Client: What surface does my nanobody cover on its target, a yeast cell wall synthesis Kre9/Knh1-like N-terminal domain-containing protein from Agaricales?

The target sequence is: MFLKSLTALALASFSAARIILQVPTNPVVGAETDINWSSDSASDPQSFTLFLLDANNLPFGLSANFGEVETSTGGTTVTIPSTVHEGQYVLRAVNSTSVDFVFATSPQFDITT

The starting nanobody is: QVQLVESGGGLVQAGGSLRLSCAASGIDDIIILMAWYRQDPGKQRALVARIFGERTTKYDDSVKGRFTISRDNAKNTVHLQMNSLKPEDTAVYYCNAIGFSNLDEYWGQGTQVTVSS

A model of the two together, with the target as the first chain:
Amino acid sequence: MFLKSLTALALASFSAARIILQVPTNPVVGAETDINWSSDSASDPQSFTLFLLDANNLPFGLSANFGEVETSTGGTTVTIPSTVHEGQYVLRAVNSTSVDFVFATSPQFDITT
Amino acid sequence: QVQLVESGGGLVQAGGSLRLSCAASGIDDIIILMAWYRQDPGKQRALVARIFGERTTKYDDSVKGRFTISRDNAKNTVHLQMNSLKPEDTAVYYCNAIGFSNLDEYWGQGTQVTVSS
């Protein structure tokens, strides 16, 4: 649908969050995995909740909650729970009190066993 | 101890409406996903509607446009507004919830909906 309100969008210019979640290197079920992100906007939240989701069932396919992290750290080390199955996933950074608000979604990646 | 308690079921004529409610109690966690399932005798529970967070919803095709799921996060309550009811909507309806911290799954005991022609 083409929006006729382009000028209204320009007038409502907000500094949007610019968190960029990187694909984890060689993630394996049950193993420790480093997750990294960049943050380069003053509008970025000070913290967010980091989810692992089934890429084929967004947003309902919650596979892990890695918890709330400080944006400024740029990364965290997590353990991929043994309940996670091999498959295709994304990471999401969400507002911890309003999980419908998504700050970032990573590219899709595979988790192996 | 977490409990999900359904209410609002009952007998209604075709074309009528019911509003199901499910209240979660004993929660030391945030409930991130809530859903309604139905079960017919001898069959597996089937998804009717689900809500992630406050606003992201999904419906079974058979109820889309007739049923509306909503939740009140302050009270950990989910509702199913059931309009334009048909006899084939007759089933036991179950509330389902997923906790935030460990993604634990909880189920209610069910409430009967019977739609007469």
């Amino acid at each position: 649908m083409f929006l006729k309100s382009l000028t209204a969008l320009a007038l409502a210019s907000f500094s949007a969050a610019r968190i960029i979640l990187q694909v984890p290197t060689n993630p394996v079920v049950g193993a420790e995995t480093d997750i990294n992100w960049s943050s380069d906007s003053a509008s970025d939240p000070q913290s967010f909740t980091l989810f692992l989701l089934d890429a084929n069932n967004l947003p309902f396919g919650l596979s892990a909650n890695f918890g709330e992290v400080e944006t400024s750290t740029g990364g965290t080390t997590v353990t991929i729970p043994s309940t996670v199955h091999e498959g295709q996933y994304v990471l999401r950074a969400v507002n911890s009190t309003s999980v419908d608000f998504v700050f970032a979604t990573s590219p899709q990646f595979d988790i192996t066993t | 101890q977490v409990q999900l308690v359904e209410s609002g079921g009952g007998l209604v004529q075709a074309g009528g409406s019911l509003r199901l409610s499910c209240a979660a109690s004993g929660i030391d966690d945030i409930i991130i996903l809530m859903a309604w399932y139905r079960q017919d005798p001898g069959k597996q529970r089937a998804l009717v509607a689900r809500i992630f967070g406050e606003r992201t919803t999904k419906y079974d095709d058979s109820v889309k446009g007739r049923f509306t799921i909503s939740r009140d996060n302050a009270k950990n309550t989910v509702h199913l507004q059931m309009n334009s009811l048909k006899p084939e909507d007759t089933a036991v309806y179950y509330c389902n919830a997923i906790g935030f911290s460990n993604l634990d799954e909880y189920w209610g005991q069910g409430t009967q909906v019977t739609v007469s022609s």

Consultant: It covers a largely nonpolar patch of strands and loops, including target F51, P59, F60, L62 and V99, bordered by polar N65 and acidic D100. Every structure and binding effect here is inferred by computation, not observed. Numbering is sequential along each chain, without an antibody scheme, and each variant is compared with the parent, the best design up to that point.

Client: What does L103V do in the binder's CDR3?

Consultant: It is predicted to leave binding about the same. Valine keeps leucine's contacts with target L62, S63 and A64, so a shorter nonpolar side chain seems sufficient, although binder F52 loses touch with target L62.

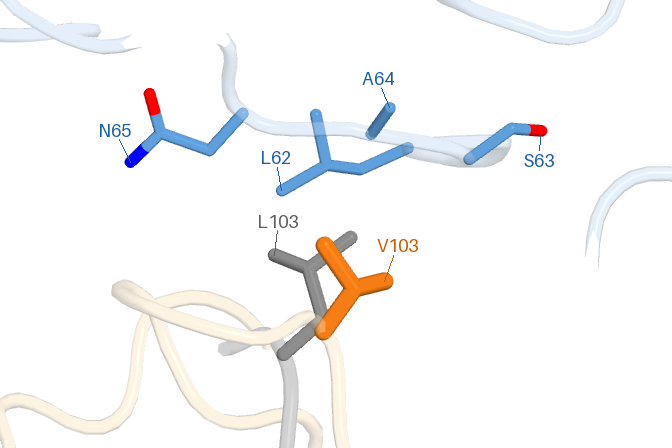
L103V is shown beside target L62, S63, A64 and N65, with the old side chain gray, the new one orange and target residues blue. Each close-up shows one of several predicted models, with close polar atoms joined by dashes; a bond that most other predictions lack is treated as absent in the text.

Client: And F52G, in CDR2?

Consultant: That brings a large predicted loss. The phenylalanine lies against target P59, F60, L62 and V99, whereas the glycine variant cannot be placed reliably on the target. Removing the side chain probably empties a central part of the nonpolar interface.

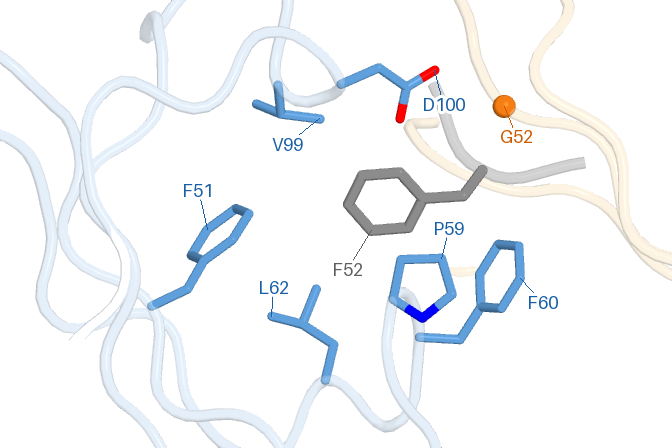
F52G is shown with target P59, F60, L62 and V99.

Client: How about R50W with T56V, both in CDR2?

Consultant: The pair is predicted to impair binding. Tryptophan meets target F60, as arginine does. Valine gives up threonine's contact with target P59 and its hydrogen bond to D100, which it only grazes. The missing bond may matter, but either substitution could be responsible.

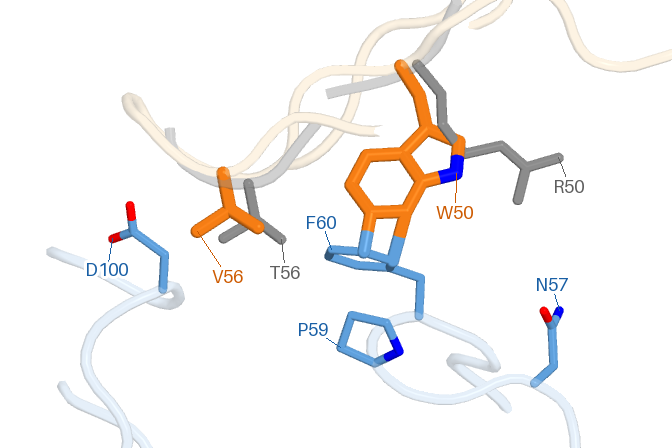
R50W and T56V are shown with target N57, P59, F60 and D100.

Client: What happens with L33K in CDR1?

Consultant: There is a predicted loss. Leucine rests against target F60, while lysine hydrogen-bonds to that residue's backbone. Binder F52 and T56 add contacts with target D100, but these apparently cannot make up for replacing a nonpolar side chain with a charged one beside the ring.

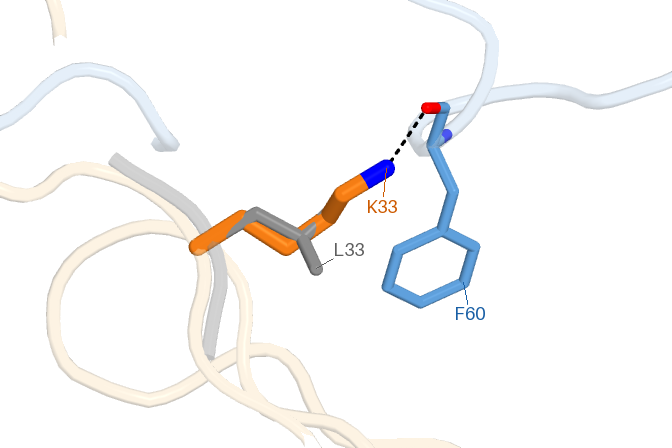
L33K is shown with target F60.

Client: Suppose CDR3 takes S101D and L103I.

Consultant: Together they are predicted to impair binding. Position 101 only brushes target N65 either way, and isoleucine keeps target L62 and A64 while trading S63 for N65. Elsewhere, binder F52 leaves target L62, and binder E54 comes close to target D100. Those like charges may repel, though neither substitution can be singled out.

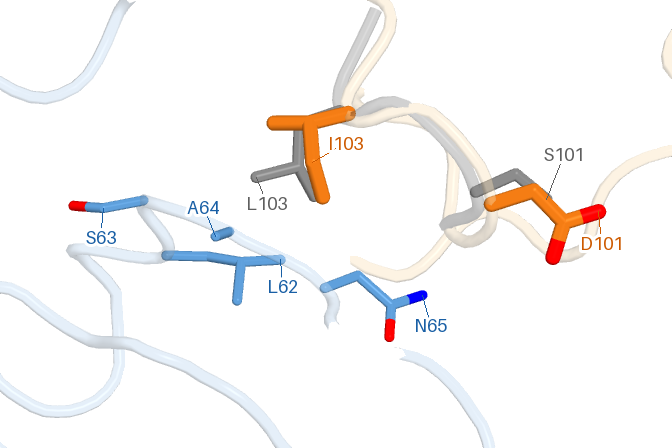
S101D and L103I are shown with target L62, S63, A64 and N65.

Client: Does T57S in CDR2 matter?

Consultant: Predicted binding hardly moves. Both residues just skim target F60, so threonine's methyl group seems dispensable. The backbone hydrogen bond from binder R55 to target D100 disappears without evident cost.

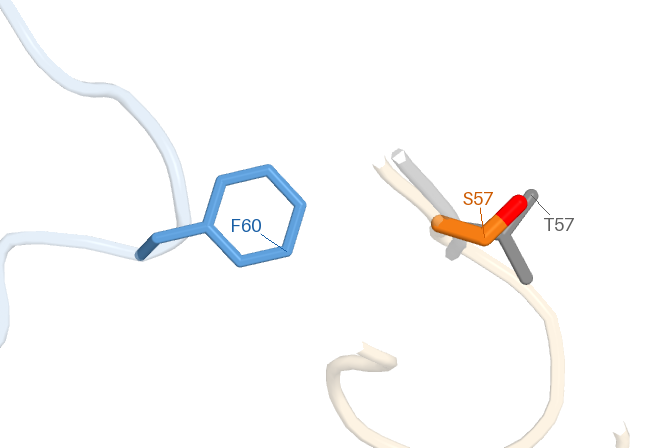
T57S is shown with target F60.

Client: What about I32W in CDR1 with L103A?

Consultant: They are predicted to impair binding severely. In the parent, I32 nestles against target F51, L62 and V99, and L103 covers L62 through A64. The variant has no dependable bound arrangement. Tryptophan may crowd its site, alanine may cover too little, or both.

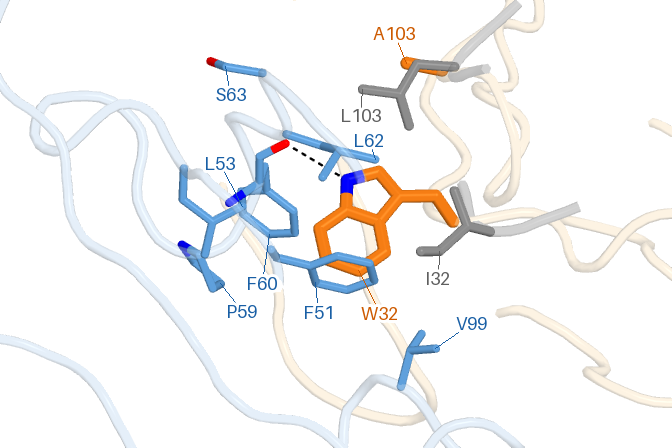
I32W and L103A are shown with target F51, L62, S63 and V99.

Client: And F52Y together with L103P?

Consultant: The result is a heavy predicted loss, with the binder's position too uncertain to give new contacts. Tyrosine adds a hydroxyl where F52 meets nonpolar target P59, F60, L62 and V99, and proline constrains the backbone where L103 meets L62 through A64. Either could be disruptive.

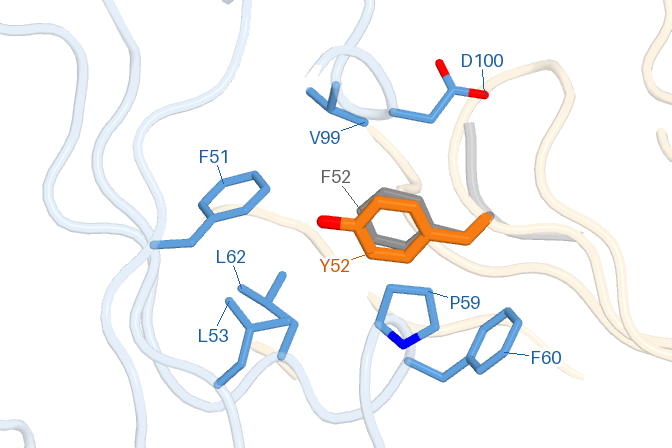
F52Y is shown with target P59, F60, L62 and V99.

Client: How does T56I fare alone?

Consultant: It gives no appreciable predicted change. Threonine's hydrogen bond to target D100 goes, but isoleucine touches P59, F60 and D100, and binder F52 also reaches D100. The broader packing plausibly offsets the lost bond.

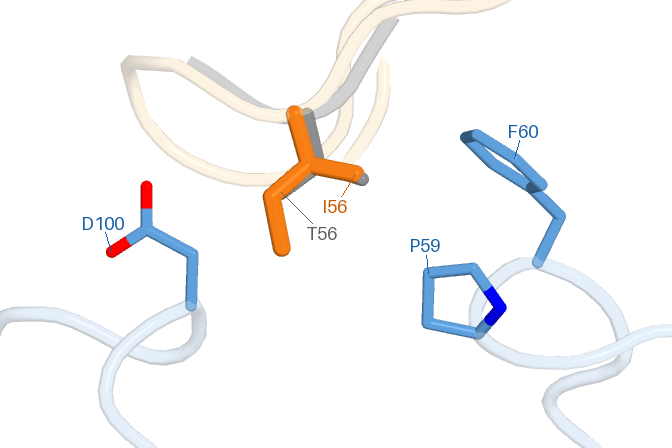
T56I is shown with target P59, F60 and D100.

Client: What does F52L do?

Consultant: It gives a large predicted gain, and this variant becomes the parent. Leucine retains target P59 and F60, gives up L62 and V99, and reaches D100. Those contacts alone don't explain the gain. Given the glycine result, the site may need nonpolar bulk yet accommodate leucine more comfortably than a rigid ring.

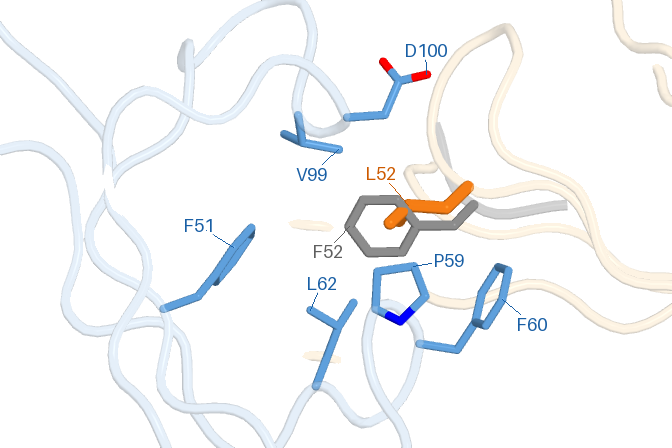
F52L is shown with target P59, F60, L62, V99 and D100.

Client: With L52 in place, what about N102T in CDR3?

Consultant: It is predicted to impair binding. Neither residue makes a lasting contact with the target, so the contacts offer no explanation. An effect on the loop's shape is possible.

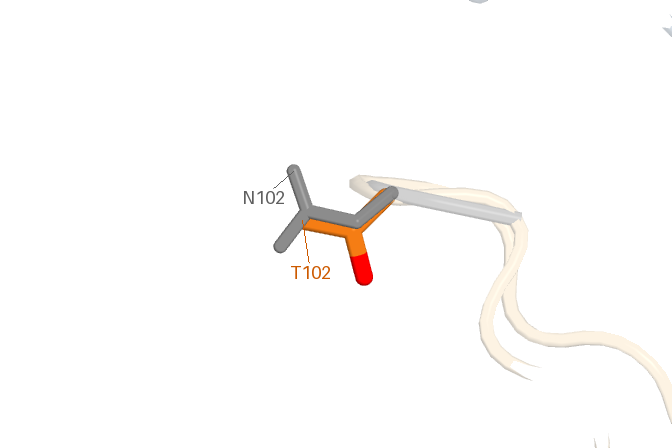
N102T is shown, with no target residue close enough to draw.

Client: And R55H with T56V in CDR2?

Consultant: That combination brings a predicted loss. Histidine preserves position 55's backbone hydrogen bond to target D100. In this parent, T56 touches target F60 and bonds to D100 through both backbone and side chain, whereas valine keeps only the F60 contact. Losing those bonds is a plausible cause, but histidine may contribute.

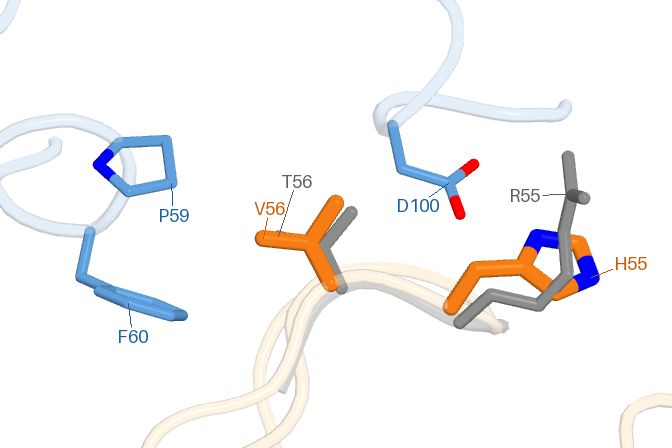
R55H and T56V are shown with target P59, F60 and D100.

Client: Does I98V in CDR3 change anything?

Consultant: Binding is predicted to stay much as it is. Neither side chain consistently reaches the target, and trimming a single carbon appears to be tolerated.

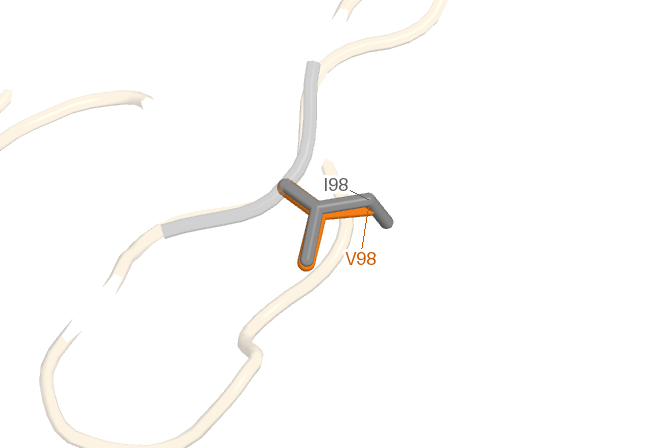
I98V is shown, with no target residue near enough to include.

Client: What about K58E in CDR2 with S101R in CDR3?

Consultant: They are predicted to improve binding, and both join L52 in the new parent. Glutamate lies against target F60 as lysine does, and arginine, like serine, only grazes N65. The new contact is a hydrogen bond from binder R50 to target N57. Glutamate might help orient R50, but the credit belongs to the pair.

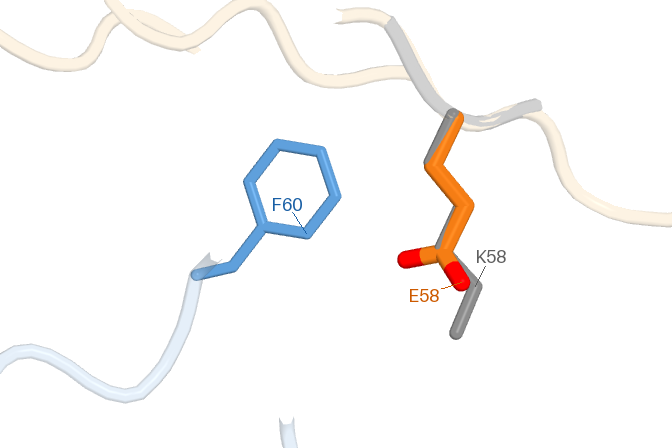
K58E is shown with target F60.

Client: How do L52M and G53P fare in CDR2?

Consultant: A large predicted loss follows. Methionine keeps target P59 and F60 and adds V99 and D100, while proline presses on V99, which glycine scarcely reaches. However, binder R55 loses its backbone bond to target D100, binder T56 leaves target F60, and binder L103 leaves target N65. Either substitution might shift the loop enough to unsettle the wider interface.

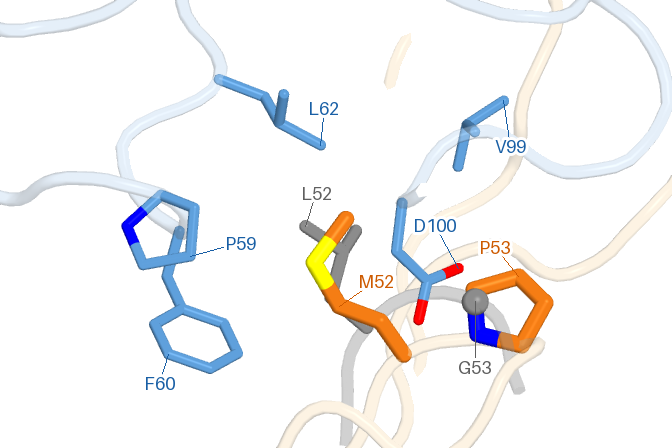
L52M and G53P are shown with target P59, F60, V99 and D100.

Client: And R55P with R101T?

Consultant: These are predicted to impair binding greatly. Proline has no backbone NH to donate, and position 55's hydrogen bond to target D100 vanishes. Threonine skims target N65 as arginine does, while binder L103 loses that contact. The T57S variant sheds the same bond harmlessly, so loop distortion or the removal of R101 may matter more.

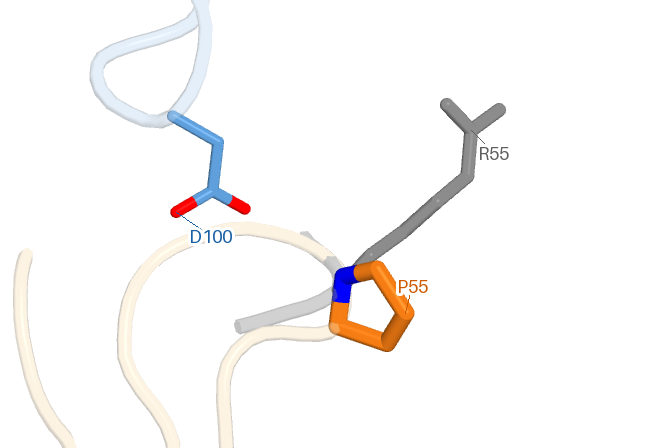
R55P is shown with target D100.

Client: What happens when T56I accompanies L103R?

Consultant: The predicted loss is large, and no trustworthy bound arrangement emerges. Isoleucine removes the hydroxyl that T56 offers target D100, and arginine puts a charge where leucine spans target L62 through N65. Since T56I alone is tolerated in the starting design, arginine is the likelier cause, though the parent now differs.

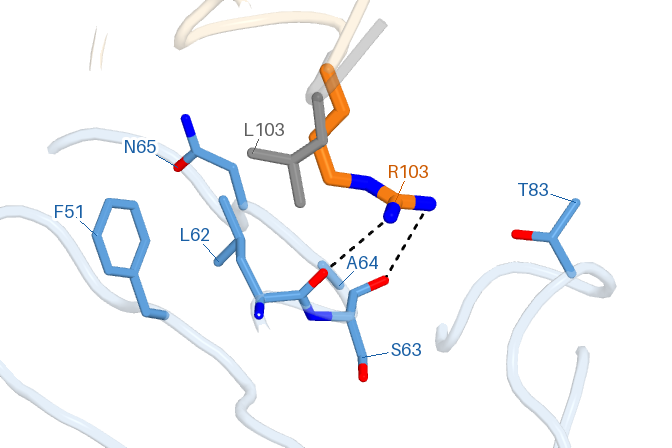
L103R is shown with target L62, S63, A64 and N65.

Client: And L33E with L103R?

Consultant: This pair is predicted to impair binding sharply. Glutamate still meets target F60, but brings a charge to the ring. Arginine touches target L62 and S63 and bonds to the L62 backbone, yet loses A64 and N65. Binder T56 also slips from target F60 to P59. Both sites probably prefer nonpolar side chains, though their effects can't be separated here.

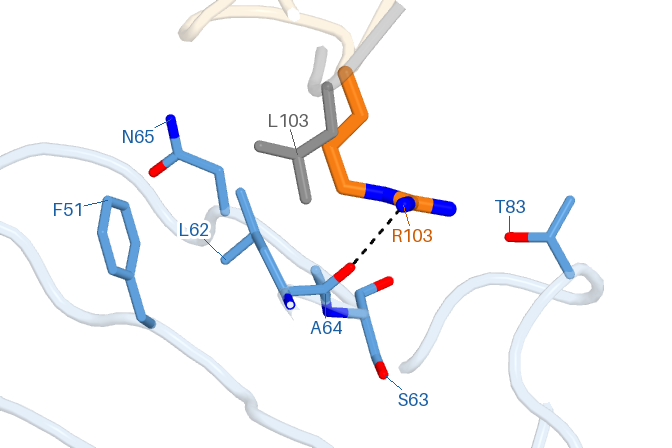
L103R is shown beside target L62 through N65.

Client: What does I30P do in CDR1?

Consultant: It is neutral for predicted binding, so the parent stays. Neither residue keeps steady contact with the target, and the loop seems to accept proline at this point.

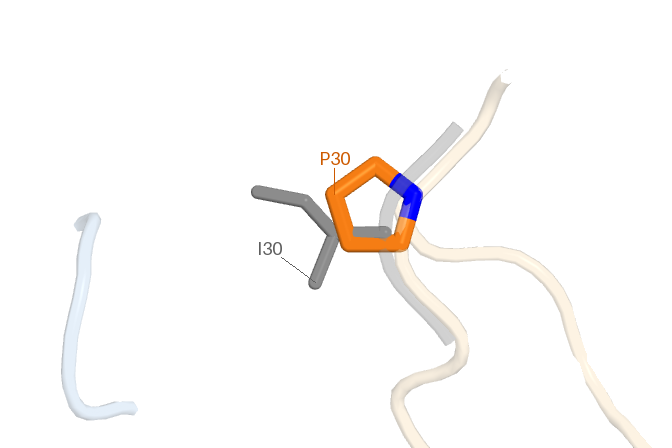
I30P is shown, with no target residue within drawing range.

Client: Which design is best overall?

Consultant: The one carrying F52L, K58E and S101R, which has a large predicted gain over the start and a confidently modelled interface.

Its sequence is: QVQLVESGGGLVQAGGSLRLSCAASGIDDIIILMAWYRQDPGKQRALVARILGERTTEYDDSVKGRFTISRDNAKNTVHLQMNSLKPEDTAVYYCNAIGFRNLDEYWGQGTQVTVSS

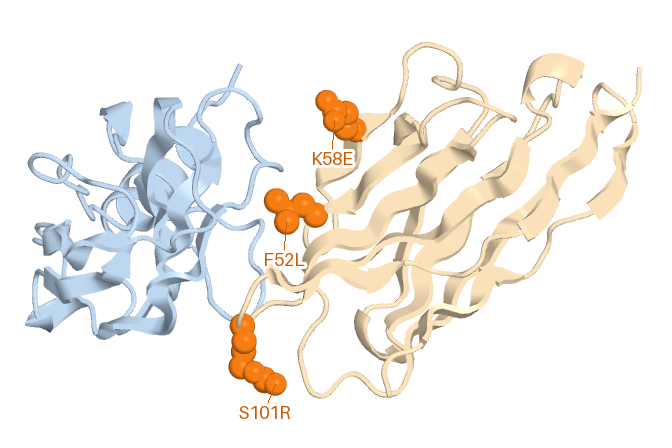
The final complex is shown with the target pale blue, the binder pale orange and the side chains that differ from the start as orange spheres.

Client: So what does this target want from a binder?

Consultant: The predictions favor a snug nonpolar core. That means leucine at binder 52 against target P59 and F60, L33 beside F60, and I32 against L62 and V99. Binder L103 covers target L62 through N65, and valine is tolerated there in the starting design. Binder F100, never varied, meets target T49, F51 and V99 and makes a backbone hydrogen bond to N65.

Around that core, they favor a CDR2 backbone that can hydrogen-bond to target D100 from positions 54 to 56, with threonine's hydroxyl adding another bond. They also favor E58 and R101 together, with binder R50 bonding to target N57, and keeping binder N102 despite its lack of steady contact.

They argue against emptying position 52 or putting a charge at 33. Less certainly, because these come only in pairs, they disfavor arginine at 103, tryptophan at 32, valine at 56 and proline at 53, 55 or 103.